Eighteen single changes to a nanobody against a DUF6538 domain

The target is a DUF6538 domain-containing protein from Azospirillum, and the sequence used here may be only one domain of it. The chemical problem is a mixed surface. Helices supply leucine, methionine, valine and phenylalanine side chains, but glutamate and arginine sit among them. A short strand adds lysine beside more aliphatic residues, and a loop near the end of the chain offers leucine, serine and prolines. A binder has to cover the oily parts without stranding the charges. The binder is a nanobody of 121 residues, and both chains are numbered sequentially from their first residue. Structures and outcomes alike are computed by a structure prediction model, with no experiment behind them.

Target sequence: MSSYLKRKGDRMVFRRRIPQSLIARFGRSKLAISLGDLGPRAARAKARALAAQSDELFSMVSRNLHLSPPK

Starting nanobody: QVQLVESGGGLVQAGGSLRLSCAASGFTSNIRAVWWYRQAPGKEREWVAAIYLPINYSWYADSVKGRFTISRDNAKNTVYLQMNSLKPEDTAVYYCNVIVRVSPGYDENYWGQGTQVTVSA

Co-folded model of the target and the binder:
């Protein structure tokens, strides 16, 4: 199972590529979230939760690309 | 039903700061994101900043990166836009938009009425 989990120094980071169609909306190509000093099992569990939450984030941004304020 | 009130706008000189508020009331338990937009006279409206609340992830338009910061106060169901180092080109009516999850994959959004920000040279 591919995980979005990366080690950065003594900390774990969740890092996921932002879909190509959304890069301009985020101003970056990757979503990065620090997990702190969690142990390996806790970090994998949190990374799975973040994968699901980032799926929702990407879907929501994609559905709302054309939002405009009321005139 | 969610009702939004923006506040904190005003007149400020270039280099100054303002903090905008987007206060939500009503049925607020499923709020997923807050978006900030602005519209200057004679220009098309543009997206400024956003926060995805479940993971507290925020991101910004290039024109405001490093100058604007979103924060939140969960106790008051309020999201703030801190605007520093303001420039005359930041002059606009600022709007917040709140996205509420109605059911899986189905969102509704709500707009505030806007708050005027004017930055003098």
């Amino acid at each position: 199972m591919s995980s979005y989990l990366k080690r950065k120094g003594d900390r774990m980071v969740f890092r996921r590529r932002i879909p190509q169609s959304l890069i301009a909306r985020f101003g970056r190509s990757k979503l990065a979230i620090s997990l702190g000093d969690l142990g390996p099992r806790a970090a994998r569990a949190k990374a799975r939760a973040l994968a699901a939450q980032s799926d929702e984030l990407f879907s929501m941004v994609s559905r709302n690309l054309h939002l405009s304020p009321p005139k | 039903q969610v009702q939004l009130v923006e506040s904190g706008g005003g007149l400020v000189q270039a280099g100054g700061s303002l903090r905008l508020s987007c206060a939500a009331s009503g049925f607020t338990s499923n709020i997923r994101a807050v978006w900030w937009y602005r519209q200057a006279p004679g220009k098309e409206r543009e997206w400024v900043a956003a926060i995805y609340l479940p993971i507290n992830y925020s991101w910004y338009a290039d024109s405001v990166k490093g100058r604007f910061t979103i924060s939140r106060d969960n106790a008051k169901n309020t999201v703030y836009l801190q605007m520093n180092s303001l420039k005359p080109e930041d002059t606009a009516v600022y709007y917040c938009n709140v996205i509420v999850r109605v059911s899986p994959g189905y969102d509704e959004n709500y707009w505030g009425q806007g708050t005027q920000v004017t930055v003098s040279a």

In the starting model, CDR2 lies over target Phe26, Leu31, Leu50, Gln53 and Leu57, using binder Tyr52, Ile55, Tyr57 and Trp59. From CDR1 and CDR3, binder Arg32 and Arg101 pair with target Glu56, while binder Asp107 pairs with target Arg63. Framework residues, Trp111 among them, cover target Leu67 to Pro70. This design is the first template. Each variant carries one change to the current template.

The first variant is Y57E, in CDR2. The predicted effect is negative, a plain drop, and the template stays. Binder Tyr57 packs on target Phe26 and Leu31. Glu57 forms a salt bridge with target Arg28 and touches Leu31 and Leu57, but loses Phe26. The likely reason is that one new charge pair does not repay the loss of an aromatic ring on an oily patch.

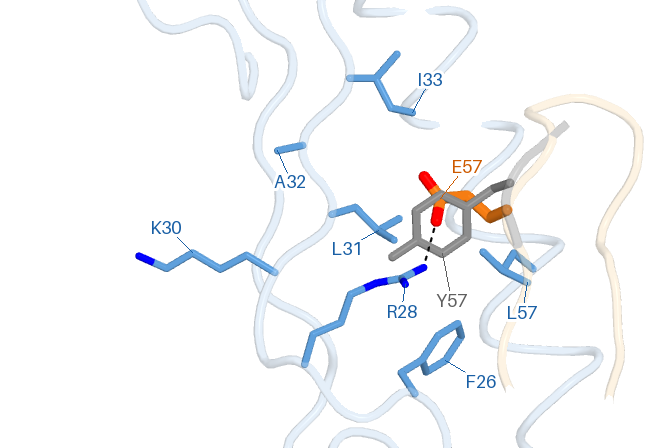
Close-up of Y57E, with the old side chain in gray, the new one in orange and target residues in blue, including Phe26, Arg28 and Leu31. Dashes in these pictures mark polar contacts in a single prediction; a bond that most other predictions lack is treated as absent in the text.

Next is S58T, one position along in CDR2. Computed binding goes up plainly, and S58T joins the template. Binder Ser58 has no steady contact with the target, and Thr58 only grazes target Arg28. Elsewhere, binder Trp47 gains packing on target Arg25, while Trp59 loses its hydrogen bond to the backbone of that residue. These contacts do not explain the gain.

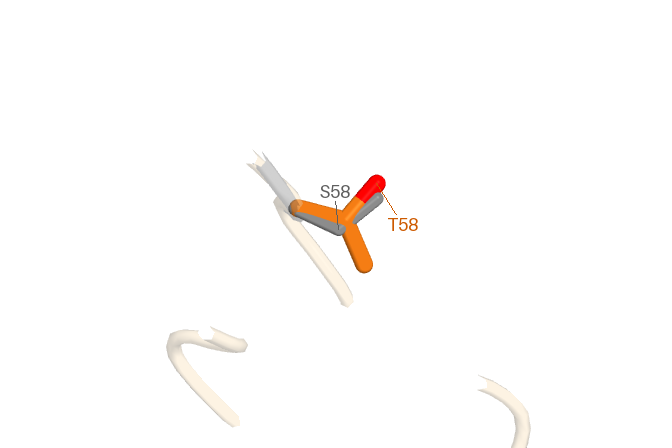
Close-up of S58T, where no target residue is close enough to be drawn.

I55Y, also in CDR2, is predicted to be damaging, by a large margin, so the template is unchanged. Binder Ile55 packs on target Leu50 and Gln53. Tyr55 keeps both and adds target Ile33, and binder Tyr37 picks up target Leu67. The contact list grows while the score falls, so contacts alone do not account for the result. One possibility is that the larger, partly polar side chain fits this spot less comfortably than a compact aliphatic one.

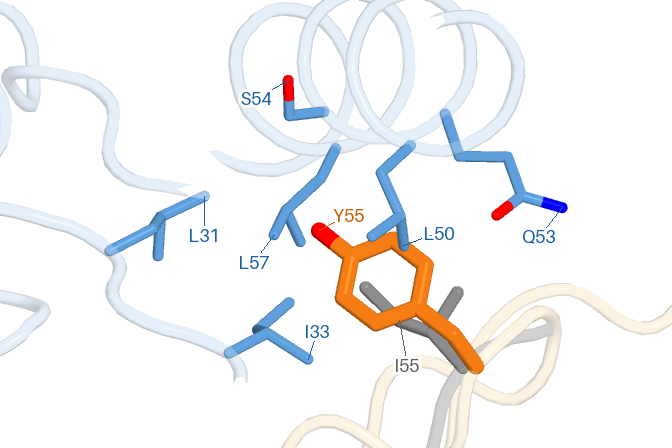
Close-up of I55Y, with target Ile33, Leu50, Gln53 and Leu57 among the residues drawn.

N56S changes the neighboring CDR2 residue. It is predicted to be tolerated, scoring about level with the template, and is not carried forward. Neither binder Asn56 nor Ser56 holds a steady contact with the target. Swapping one small polar side chain for another away from the interface would be expected to matter little.

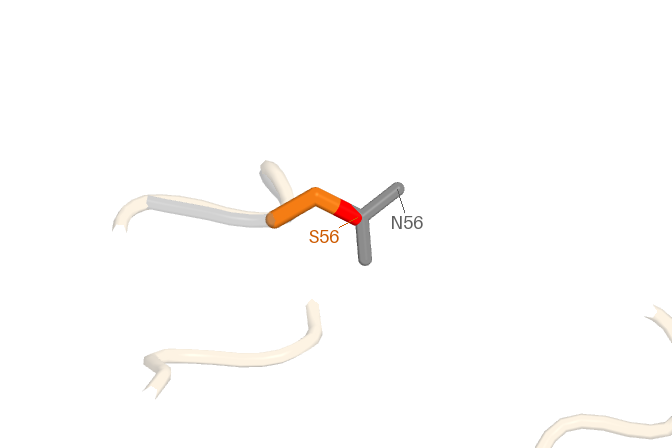
Close-up of N56S, where no target residue is close enough to be drawn.

S103A moves to CDR3. The predicted effect is close to neutral, and the template stays as it is. Neither the serine nor the alanine touches the target steadily. In the variant's model, binder Trp111 loses its packing on target Leu67 and its hydrogen bond to the backbone of Ser68, yet the score hardly moves. The hydroxyl at 103 therefore seems to contribute little.

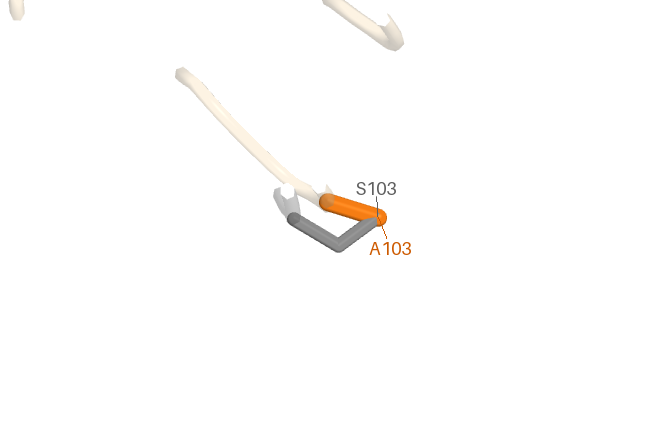
Close-up of S103A, where no target residue is close enough to be drawn.

Y57N returns to the CDR2 tyrosine. It scores far below the template and is dropped. Binder Tyr57 packs on target Phe26 and Leu31 and hydrogen-bonds to Arg28. Asn57 retains the hydrogen bond and touches target Leu57, but gives up Phe26 and Leu31. The backbone of binder Thr58 also gains a hydrogen bond to Arg28, and binder Asp107 gains packing on Met60. Since polar contact with Arg28 survives, the missing aromatic surface is the likelier cause.

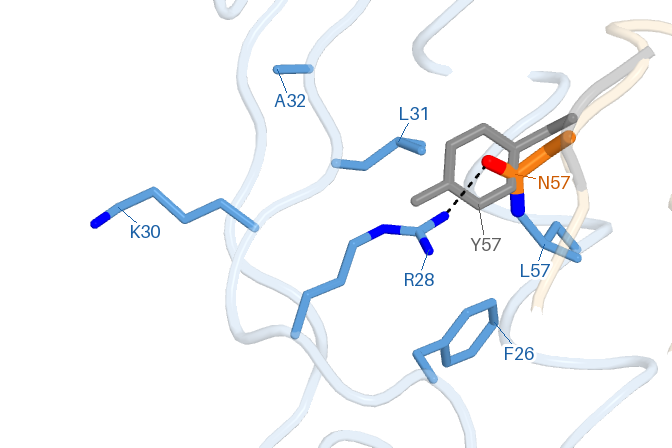
Close-up of Y57N, with target Phe26, Arg28, Leu31 and Leu57 among the residues drawn.

A33P is a change in CDR1. Computed binding goes down sharply, and the template stands. Binder Ala33 only brushes target Met60, whereas Pro33 packs on it properly. Other contacts rearrange: binder Trp35 and Tyr37 gain target Arg25, while Tyr52 loses Glu56, Trp59 loses Val61 and Trp111 loses Leu67. Proline restricts the backbone, which may disturb the loop and cost more than the local packing returns.

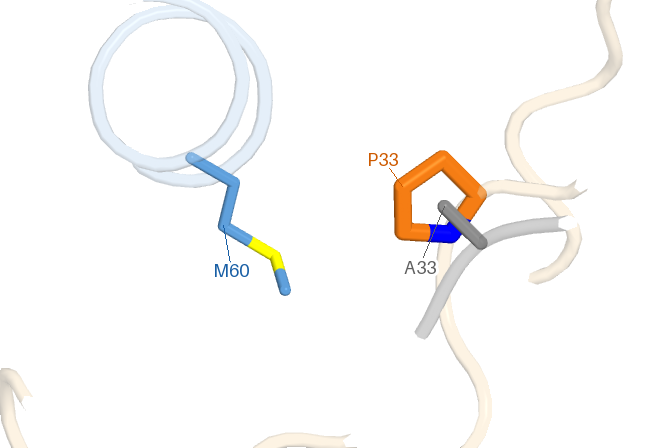
Close-up of A33P, with target Met60 drawn.

Y52R alters another CDR2 tyrosine. It is predicted to be strongly damaging and is not kept. Binder Tyr52 packs on target Gln53, Glu56 and Leu57, and its side chain hydrogen-bonds to Glu56 and to the backbone of Gln53. The model cannot place the arginine variant reliably, so no replacement contacts can be read. Arginine's charge is opposite to that of Glu56, so repulsion there is not the obvious fault; loss of the aromatic ring is a more plausible one.

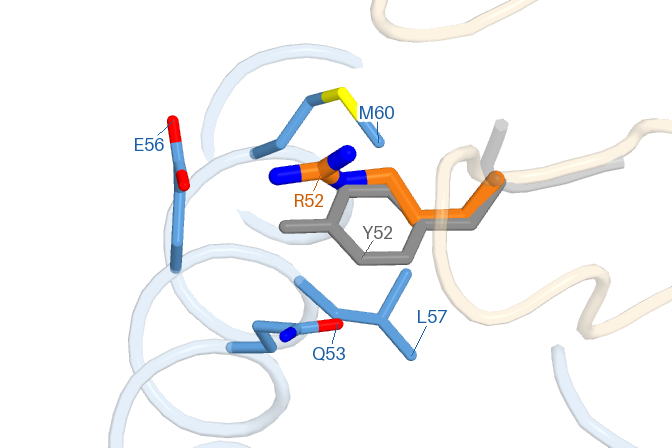
Close-up of Y52R, with target Gln53, Glu56, Leu57 and Met60 drawn.

A33W puts the largest natural side chain at the CDR1 alanine. The predicted effect is strongly negative, and the template remains. Binder Ala33 makes only slight contact with target Met60, and the tryptophan variant has no trustworthy placement to compare with it. The size of the indole is the simplest explanation: the space beside Ala33 probably cannot take it.

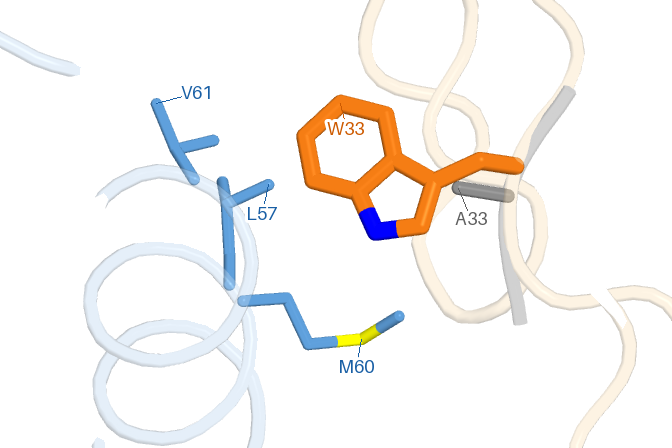
Close-up of A33W, with target Leu57, Met60 and Val61 drawn.

I55P goes back to the CDR2 isoleucine. It scores far below the template and goes no further. Binder Ile55 packs on target Leu50 and Gln53. With proline the predicted arrangement is too uncertain to yield contacts, so what replaces them is unknown. Proline's rigid backbone and smaller aliphatic surface may both be at fault, and this result cannot separate them.

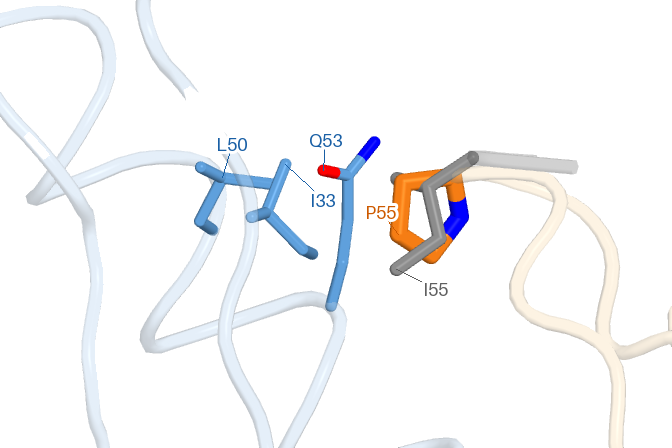
Close-up of I55P, laid onto the earlier design's pose, with target Ile33, Leu50 and Gln53 drawn.

I55H places an imidazole at the same position. It too is predicted to be heavily damaging, and the template is retained. His55 keeps the packing of binder Ile55 on target Leu50 and Gln53 and adds Ile33. Again the contacts look no poorer on paper. A polar ring in place of a purely aliphatic side chain is a reasonable suspect, though the contacts do not prove it.

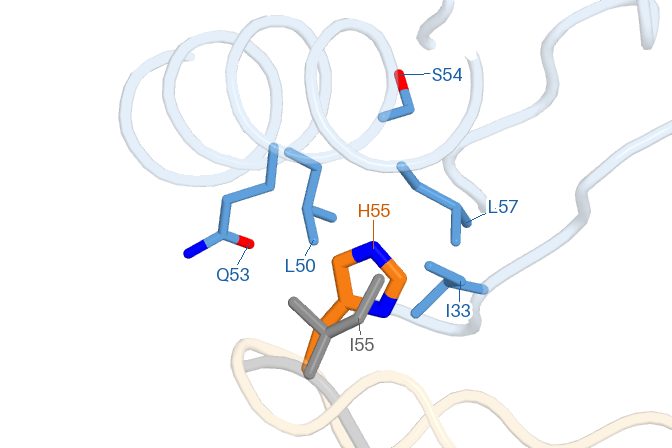
Close-up of I55H, with target Ile33, Leu50, Gln53 and Leu57 among the residues drawn.

R101K exchanges one positive side chain for another in CDR3. Computed binding goes up plainly, and the template now carries R101K as well as S58T. Binder Arg101 forms a salt bridge with target Glu56, and so does Lys101. The charge pairing is preserved, which fits the change being acceptable, but the contacts do not show why lysine scores above arginine.

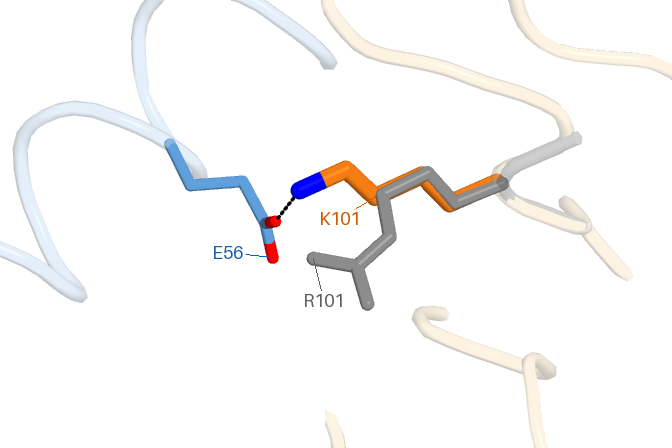
Close-up of R101K, with target Glu56 drawn.

W59S removes a large aromatic side chain from CDR2. It is predicted to be severely damaging, and the template does not change. Binder Trp59 packs on target Phe26, Leu57 and Val61; Ser59 keeps only Phe26, adding a hydrogen bond to its backbone. Binder Arg32 also loses its salt bridge with target Glu56, and Ala33 loses Met60. Binder Tyr52 swaps a hydrogen bond to the backbone of Gln53 for one to that of Arg25. Serine is probably too small to cover the oily surface that tryptophan covers.

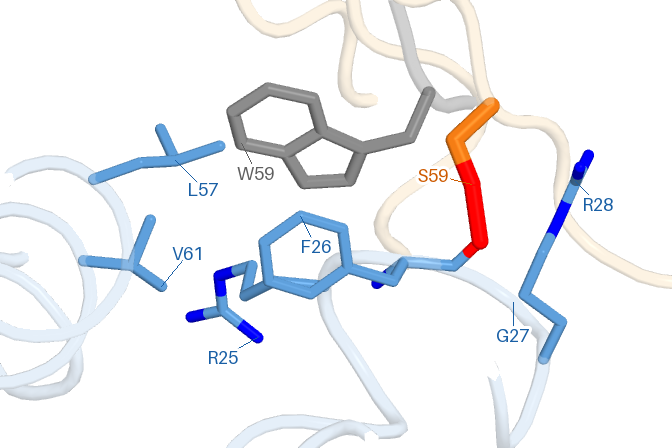
Close-up of W59S, with target Arg25, Phe26, Leu57 and Val61 among the residues drawn.

Y57R tests a positive charge at the CDR2 tyrosine. The predicted effect is negative and large, so the template holds. In the current model, binder Tyr57 packs on target Phe26, Arg28, Leu31 and Ile33 and hydrogen-bonds to Arg28. Arg57 keeps only Leu31 from that set and hydrogen-bonds to the backbone of Ala32. The ring is gone, and a positive charge now sits in a neighborhood that includes target Arg28 and Lys30, a likely double penalty.

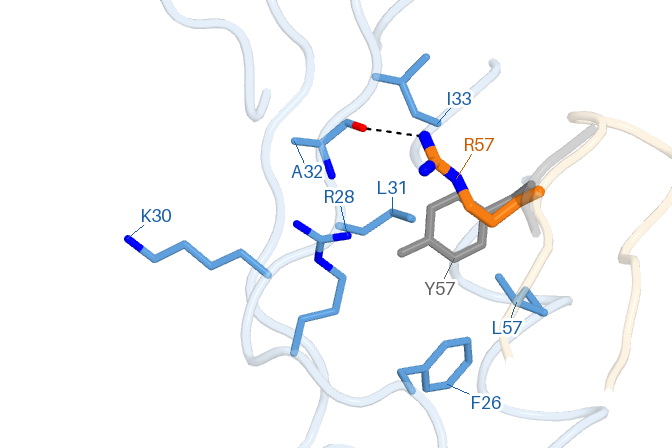
Close-up of Y57R, with target Phe26, Arg28, Lys30 and Leu31 among the residues drawn.

Y52P replaces the other CDR2 tyrosine with proline. It scores far below the template and is set aside. The whole predicted pose shifts, so individual contacts deserve caution. Pro52 touches only target Leu57, where Tyr52 also reaches Gln53, Glu56 and Met60 and makes two side-chain hydrogen bonds. Binder Ile55 loses Leu50 and Tyr57 loses Phe26. Proline offers neither an aromatic ring nor a hydroxyl, which may be why the anchor fails.

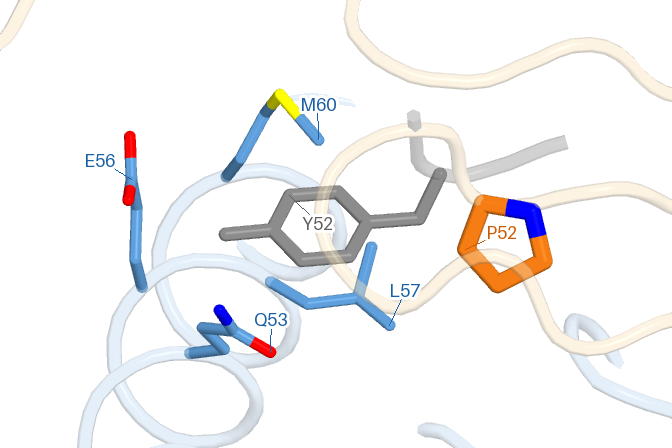
Close-up of Y52P, with target Gln53, Glu56, Leu57 and Met60 drawn.

D107N neutralizes an acid in CDR3. Computed binding goes down plainly, and the template is unaffected. Binder Asp107 forms a salt bridge with target Arg63 and a hydrogen bond to Asn64. Asn107 makes neither and packs on Met60 instead, while binder Ile99 loses Asn64. Losing the negative charge opposite Arg63 is the straightforward explanation.

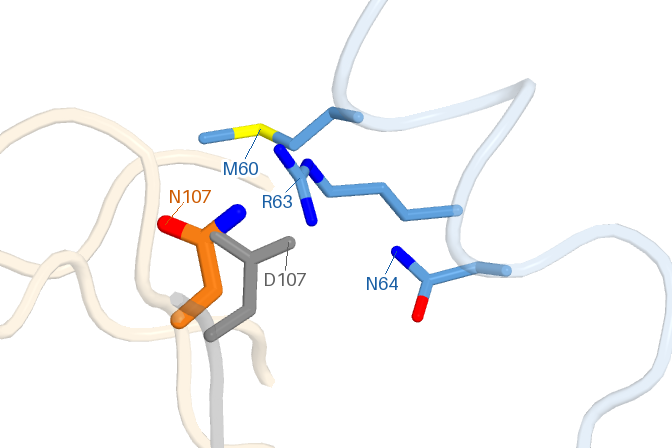
Close-up of D107N, with target Met60, Arg63 and Asn64 drawn.

D107T also removes that charge. It is predicted to be damaging, again plainly, and is not adopted. Thr107 still hydrogen-bonds to target Arg63 but has no salt bridge, and the bond to Asn64 disappears. Binder Ile99 again loses Asn64. A neutral hydrogen bond appears to be a weaker partner for the arginine than a full opposite charge.

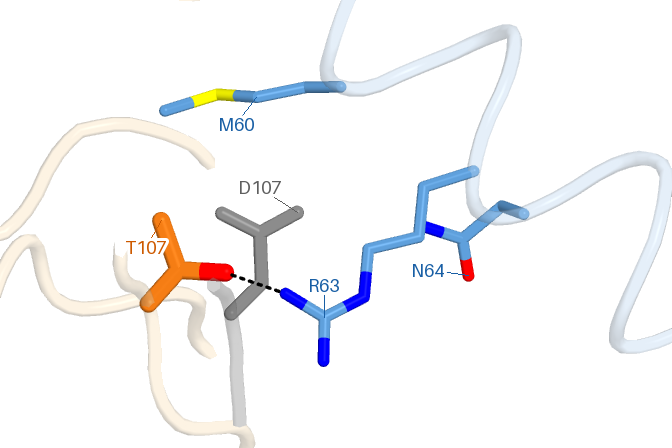
Close-up of D107T, with target Met60, Arg63 and Asn64 drawn.

A33I brings a branched aliphatic side chain to the CDR1 alanine. It is predicted to be advantageous, a plain gain, and enters the template. Binder Ala33 packs on target Met60; Ile33 packs on Leu57 instead, while binder Arg32 takes up packing on Met60. Binder Trp47 gains packing on Phe26 and a hydrogen bond to the backbone of Ala24. In exchange, Tyr52 loses Met60, and Tyr57 loses its packing on Phe26 and Arg28. A moderately larger oily side chain probably suits this greasy spot.

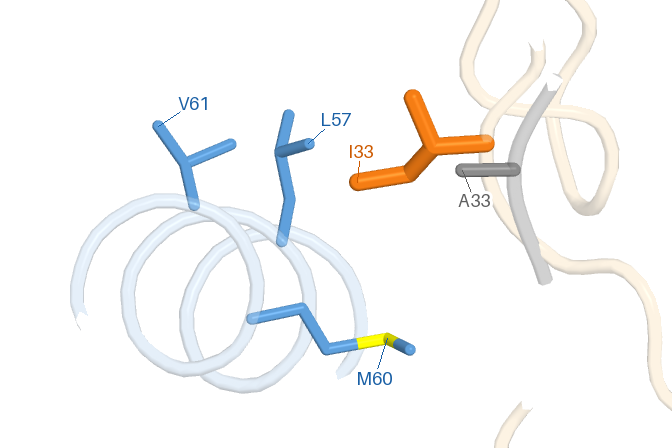
Close-up of A33I, with target Leu57, Met60 and Val61 drawn.

The overall best design is therefore the starting nanobody with S58T/R101K/A33I. It scores far above the start, and its predicted interface is confident.

Final nanobody: QVQLVESGGGLVQAGGSLRLSCAASGFTSNIRIVWWYRQAPGKEREWVAAIYLPINYTWYADSVKGRFTISRDNAKNTVYLQMNSLKPEDTAVYYCNVIVKVSPGYDENYWGQGTQVTVSA

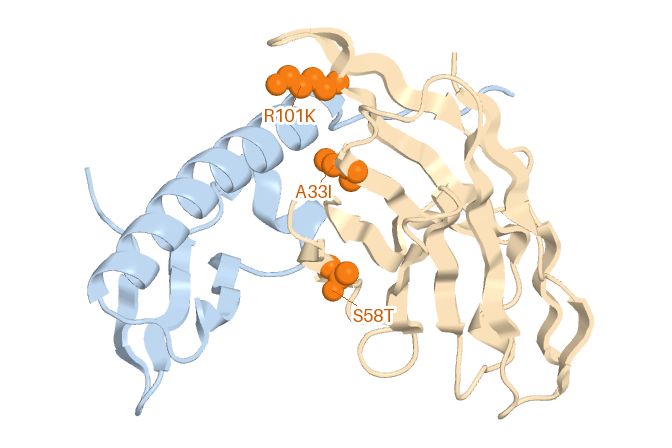
The whole final complex, with the target in pale blue, the binder in pale orange and the side chains that differ from the start as orange spheres.

Taken together, the predictions favor a binder that lays aromatic and aliphatic side chains over the oily patches and matches the target's charges at its edges. Position 57 favors tyrosine, which combines ring packing near target Leu31 with a hydrogen bond to Arg28; glutamate, asparagine and arginine all score lower, arginine and asparagine by a wide margin. Position 52 also favors tyrosine, beside target Gln53, Glu56 and Leu57, over arginine or proline. Position 59 favors a broad aromatic such as tryptophan, although serine is the only alternative tried.

Position 55 favors isoleucine against target Leu50 and Gln53. Tyrosine and histidine keep those contacts and still fall far behind, so counting contacts is a poor guide there. Position 33 rewards a modest increase in aliphatic size: isoleucine beats alanine, while tryptophan and proline are best avoided.

For charge, position 107 favors aspartate facing target Arg63, and position 101 favors a positive side chain facing Glu56, with lysine ahead of arginine for reasons the contacts do not reveal. Threonine at 58 is similarly favored without a clear cause. Positions 56 and 103 tolerate the small changes tried and offer little leverage. Extra positive charge near target Arg28 looks unwise, and binder Lys65 already sits close to it in the final model. Proline scores far lower at all three CDR positions where it appears, 33, 52 and 55, so it is a poor choice in these loops.